# Side-chain substitutions in a minibinder against a FAS1-like dehydratase domain-containing protein

The target was a FAS1-like dehydratase domain-containing protein from Actinomycetota.

Target sequence: MTGGNVALTELKGQDLGTQSVVIESGPVRVFAQALKSDDAVYQAPNAPVPPTFPFVMPYWGSMGVGGAAGLPIDKLRGPGRAILHGEQEFEYHRWPKVGDVLKGHGVIIDVYEKEKSNGGKLEFYVTKTDWTDSVTSEAVCSVIFTLVINVRPPKD

Starting binder sequence: MSDDEITRYADNILAGIAWEQGNDIASATWVPDGDIITFRVYFEDGGTRARATYDLAKRKLHIRFEYDADR

Structure prediction before any mutation:
Amino acid sequence: MTGGNVALTELKGQDLGTQSVVIESGPVRVFAQALKSDDAVYQAPNAPVPPTFPFVMPYWGSMGVGGAAGLPIDKLRGPGRAILHGEQEFEYHRWPKVGDVLKGHGVIIDVYEKEKSNGGKLEFYVTKTDWTDSVTSEAVCSVIFTLVINVRPPKD
Amino acid sequence: MSDDEITRYADNILAGIAWEQGNDIASATWVPDGDIITFRVYFEDGGTRARATYDLAKRKLHIRFEYDADR
């Protein structure tokens, strides 16, 4: 037990909600330009998304999801708590493209910690967001994201 | 898939890794072996690395960021 912290087992299984995103050409071209890609495929009217685009799709939706994958970052940050990008996994059942209207559903699928020998710890928050086609209900892609918080040991 | 297409996928993946980290890449390698492309990435900050694999057949991309022990 980490006295004064949120009980980690209560977060596992938490529904992070649903959202809808229309994949538009502007965001795809902006993302491709930020990647410094001149690949002509991103100029097409039905351009496929770049390989890591699904991680940022929530930022292009109307809800303006703050924080990584909908995690309650404001409740997780604090003094002595450094937030780190741990892992991501993308699985594509079909490739998302401009014109798609997708529904995303996020869940915290695991929460765990590891103690460090210096008295600090690492906290791991694992989310999965499943994106489905809003018209056909077909699975499109999924994103598993692991947020890591490095908790420094208390002074003294 | 042609060698040119594989290279373009790999370059786009490397750029995405840099963008997600918010950090410039100092050096990177990628090696295709059958259906798997394996990436090793070192960032300009000197203490951050990434290892990634892309499975062309399964269309699965896995990225793991690694930091010095004190971060």

All structures and mutational effects described here were computed from models of the binding interface, and none was measured.

## Helix 1, strand 4 and the C-terminus

The first mutant carried Y9L, in helix 1 of the binder, where the tyrosine had made no consistent contact with the target. The prediction for Y9L was that binding went up. The leucine only grazed target P51, while binder R64 gained a salt bridge with target E87. These small changes did not clearly explain the improvement. Y9L was retained in the parent sequence, the best design so far and the background for the next mutant.

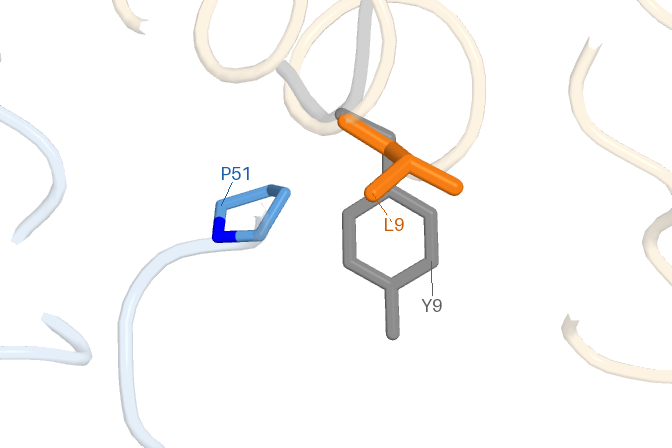
Y9L beside target P51, with the old side chain in gray, the new one in orange and the target residue in blue. Dashes in these pictures mark polar contacts in a single prediction; only those that persist from model to model count as bonds in the text.

R71N altered the C-terminal residue of the binder, whose backbone formed a hydrogen bond with target N150. The mutation was annotated as affinity-neutral in the model and was not retained. Asparagine made the same bond, as might be expected of a contact that did not involve the side chain.

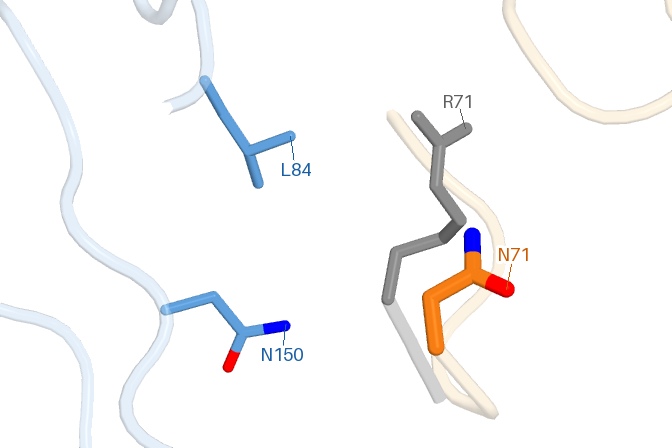
R71N with target residues L84 and N150.

L61F lay in binder strand 4, where the leucine packed against target F90 and shared a backbone hydrogen bond with it. This mutant was predicted to be a poorer binder than the parent sequence. Phenylalanine kept both interactions and reached target F55, and a few contacts appeared elsewhere, but binder N12 lost its hydrogen bonds to target S37 and Y42 and its packing against P51. The larger ring may have disturbed the seating of the binder, and leucine was kept.

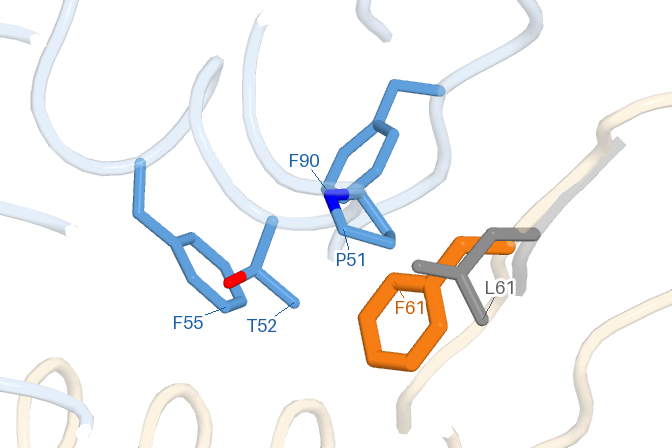
L61F among target residues P51, T52, F55 and F90.

Further along strand 4, R64L replaced an arginine that lay against target E87 and formed a salt bridge with it. The mutant was expected to bind much like the parent sequence, which remained unchanged. Leucine preserved the packing without the charge, and binder H62 and F65 gained packing against target E87 and G86, respectively. The salt bridge therefore seemed dispensable, making it an unlikely explanation for the effect of Y9L.

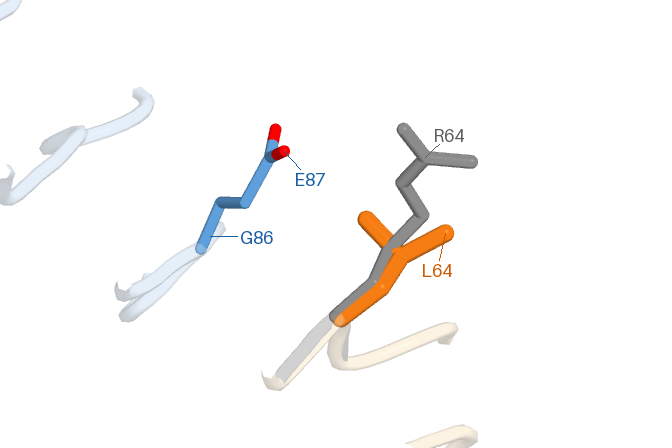
R64L beside target residues G86 and E87.

## The helix face, the strand pairing and nearby loops

In helix 1, E20L replaced a glutamate that rested against target T52, F55, H85 and Q88, with hydrogen bonds from its side chain to Q88 and from its backbone to H85. In essence, E20L pushed predicted binding upward. Leucine kept the same packing partners without either bond, while binder W19 gained contact with target F55 and binder I63 with target Q88. Burying a carboxylate in this partly nonpolar site had probably cost more than its hydrogen bonding returned. E20L joined Y9L in the parent sequence.

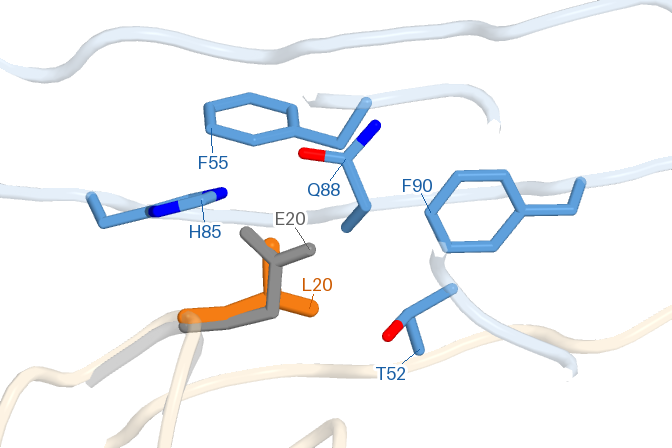
E20L among target residues T52, F55, H85, Q88 and F90.

R59W changed a strand 4 arginine that paired with target Y92 through the main chain, packed against it, and donated hydrogen bonds to the backbone of Y92 and H93. The computed result for R59W was that binding stayed flat. Tryptophan retained the main-chain pairing and lay across target Y92, H93 and R94, so broader packing may have offset the lost side-chain bonds. The mutation was not carried forward.

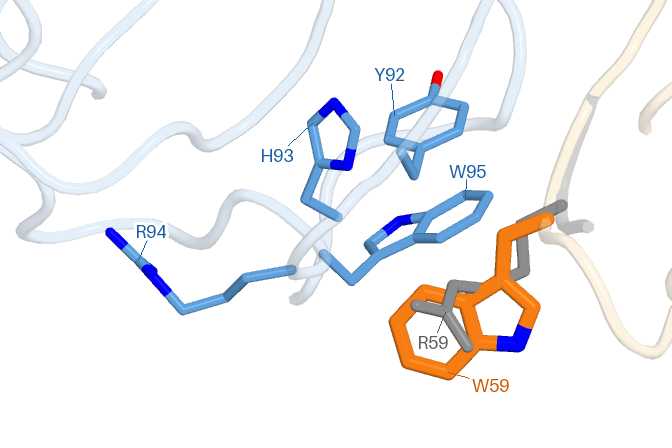
R59W with target residues Y92, H93, R94 and W95.

In the adjoining binder loop, K58I replaced a lysine that only brushed target E91 and Y92. It was classed as neutral for predicted affinity and was set aside. Isoleucine remained just as peripheral, which probably accounted for the result, and binder Y67 lost its packing against target H85 at no evident cost.

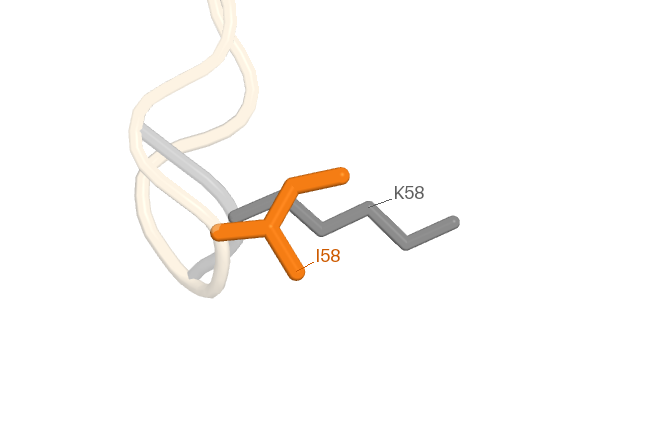
K58I, with no target residue near enough to be drawn.

G47A added a methyl group at a binder loop position that had no persistent contact with the target. The mutant was modelled as on par with the parent sequence, and glycine was kept. Alanine likewise made no lasting contact, suggesting that the added group had nothing on the target to engage.

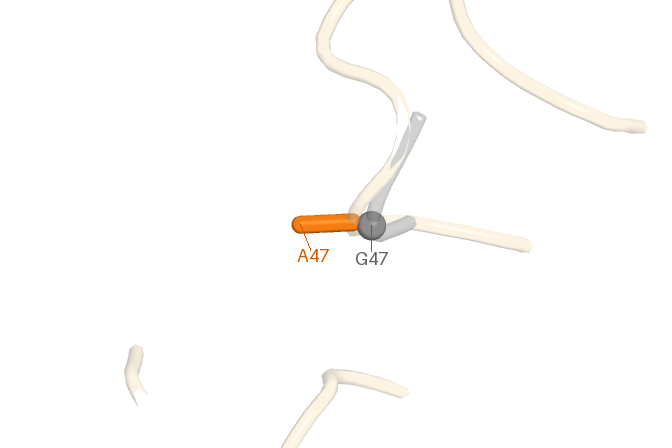
G47A, with no target residue within drawing range.

L61F was then examined in the parent sequence containing E20L, again replacing the leucine that packed and paired with target F90. In this background, the mutant was predicted to bind the target more loosely. The ring kept the F90 interactions and touched target T52 rather than F55. The earlier losses at binder N12 did not recur, so they could not explain both results. A poor steric fit of the rigid ring was a plausible common cause, although the contacts did not establish it. Leucine again remained.

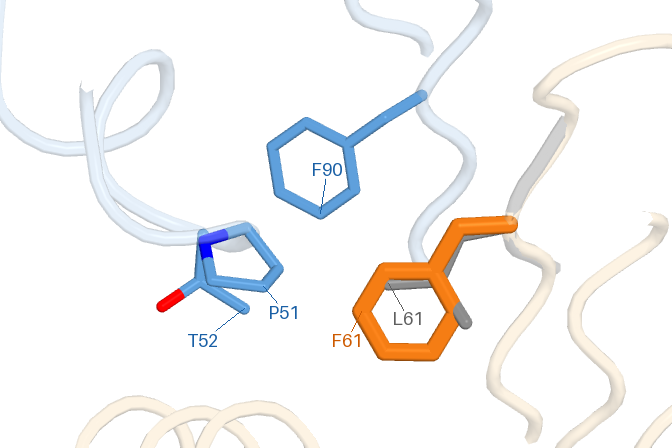
L61F with target residues P51, T52 and F90.

## The binder loops and the hydrophobic helical patch

A69I lay in the C-terminal loop of the binder, where alanine made only glancing contact with target N150. Overall, A69I moved computed binding in neither direction. Isoleucine reached target L84, but a nonpolar contact so near the chain end may have been too exposed or mobile to contribute. It was not retained.

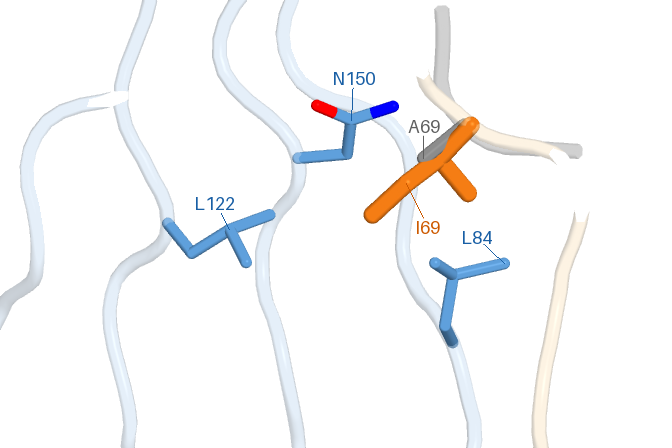
A69I near target residues L84, L122 and N150.

W19I replaced the helix 1 tryptophan that covered target F31, L35, F55 and V56. The model indicated that binding held level, and the parent sequence kept tryptophan. Isoleucine contacted target F31, A34 and L35. Elsewhere, binder G16 gained a backbone hydrogen bond to target T52 and binder L20 reached target F90, whereas binder N12 lost its bond to target D39 and its packing against Y42. A small adjustment of the helix may have compensated for the smaller side chain.

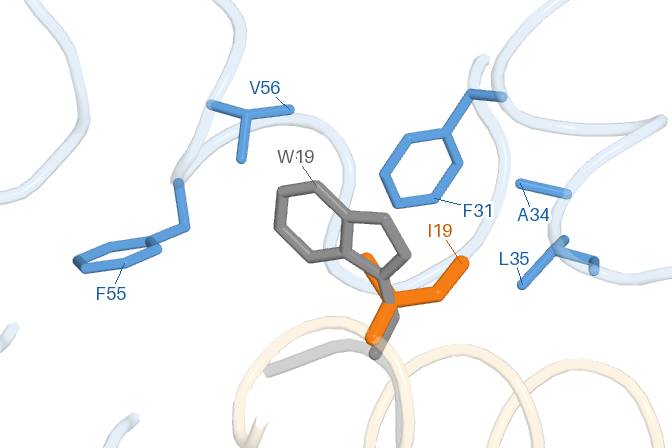
W19I against target residues F31, A34, L35, F55 and V56.

K58R returned to the binder loop lysine at the fringe of target E91 and Y92. The computed annotation for K58R was affinity-neutral. Arginine formed a salt bridge with target E91, but exposed ion pairs compete with water, which probably limited its value. Lysine stayed in place.

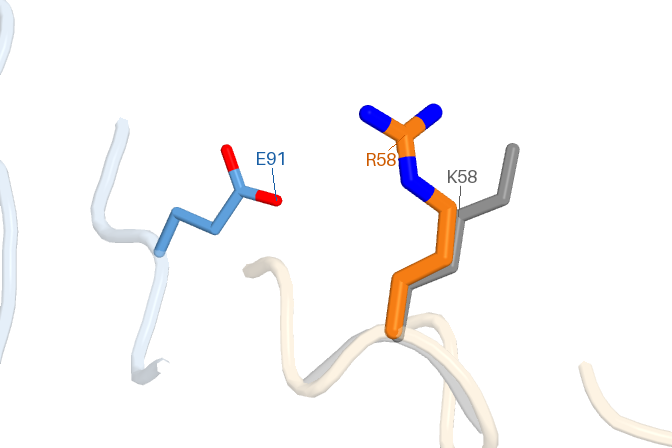
K58R beside target E91.

In the C-terminal loop, D70Y replaced an aspartate that scarcely reached target N118. The mutant was predicted to be comparable to the parent sequence and was not adopted. Tyrosine settled against target L84, and, as with A69I, additional packing there from the loop appeared to offer little.

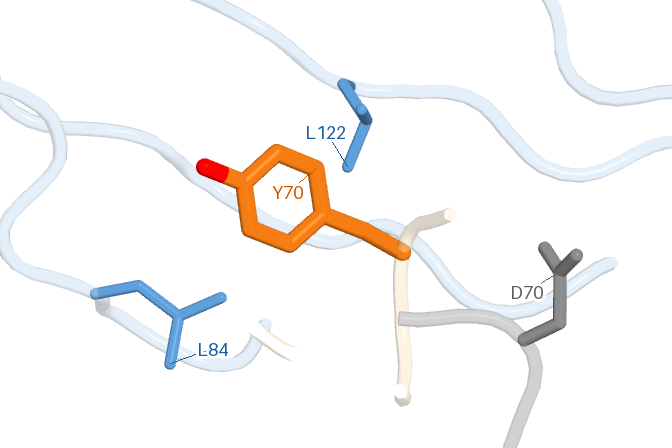
D70Y with target L84 and L122, with the old binder superimposed on the new pose.

## Side chains along strand 4 and helix 1

Y67V altered a strand 4 tyrosine that packed against target L84 and H85 and formed a hydrogen bond to the H85 backbone. This mutant was expected to bind less tightly than the parent sequence. Valine made no stable contact with the target, presumably because it lacked both the reach of the ring and its hydroxyl group. The contributions of these two features could not be separated, and tyrosine was kept.

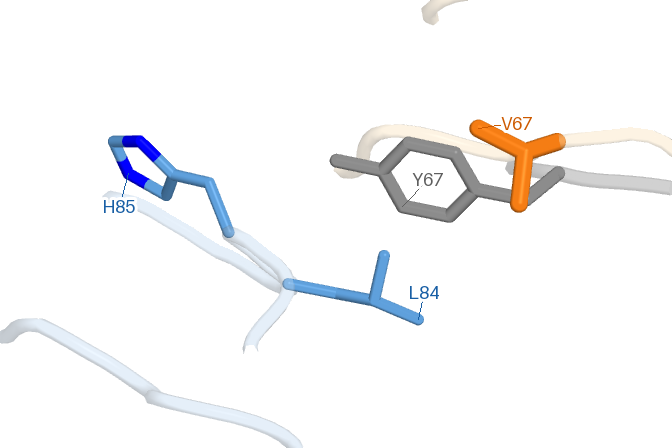
Y67V beside target residues L84 and H85.

In helix 1, A15K replaced an alanine whose only partner was target L35. The net effect of A15K was to raise predicted binding. Lysine extended along target L35, K36 and S37 and formed a hydrogen bond to the K36 backbone. Binder D24 also gained a salt bridge with target K36 and binder Y54 met target W95, although binder Y67 lost its packing against target H85. Lysine probably suited the site because its methylene groups could cover the surface while its amine reached a backbone carbonyl. A15K entered the parent sequence.

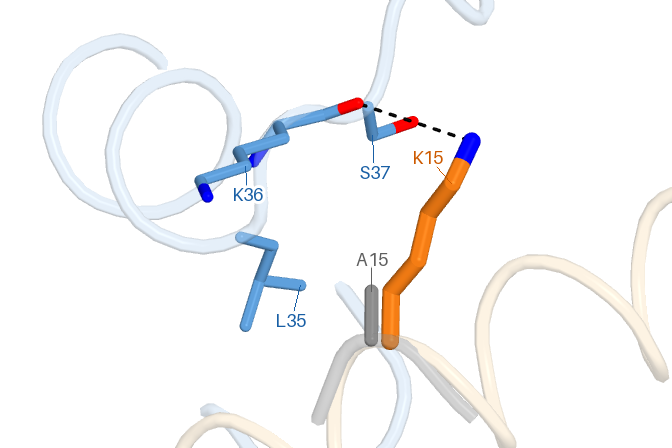
A15K along target residues L35, K36 and S37.

H62M replaced a strand 4 histidine that formed a hydrogen bond with target E87. The prediction for H62M was that binding was unchanged. Methionine packed against target E89 instead, and binder L20 gained contact with target F90. The exchange of a polar bond for packing appeared roughly even, and histidine was retained.

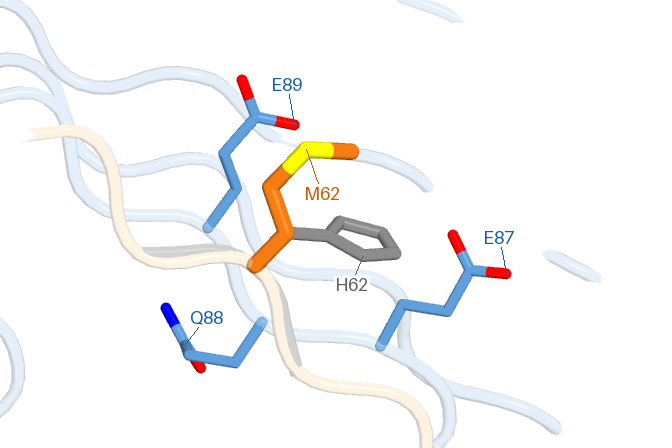
H62M with target residues E87, Q88 and E89.

## The interface as a whole

The best design combined Y9L, A15K and E20L. It was predicted to bind far better than the starting sequence, and its interface was modelled with confidence.

Final binder sequence: MSDDEITRLADNILKGIAWLQGNDIASATWVPDGDIITFRVYFEDGGTRARATYDLAKRKLHIRFEYDADR

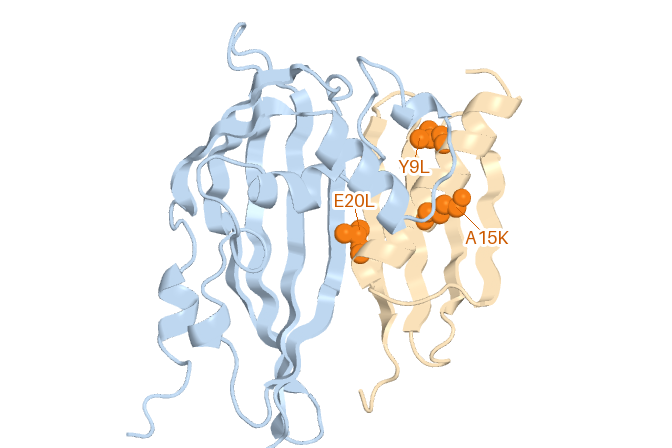
The final complex, with the target in pale blue, the binder in pale orange and the side chains that differ from the start as orange spheres.

The predictions favored a binder that engaged this target through both a strand and a helix. In strand 4, binder R59, L61, I63 and F65 paired through their backbones with target Y92, F90, Q88 and G86, respectively. Leucine was preferred to phenylalanine at position 61 in both backgrounds, and position 67 favored a tyrosine able to reach target L84 and the H85 backbone. Binder positions 59, 62 and 64 each tolerated a less polar replacement.

On helix 1, the models favored leucine over tyrosine at position 9, a long side chain with a hydrogen-bond donor at position 15, and an aliphatic residue at position 20, facing target T52 and F55. Binder N12, which was never mutated, supplied hydrogen bonds to target S37, D39 and Y42. Position 19 covered the hydrophobic patch at target F31 and L35, where tryptophan and isoleucine served about equally.

Extra salt bridging or packing from the binder loops brought no predicted benefit. The choices to avoid, according to the predictions, were a buried acidic group at position 20, a bulky ring at position 9 or 61, and a short side chain at position 67.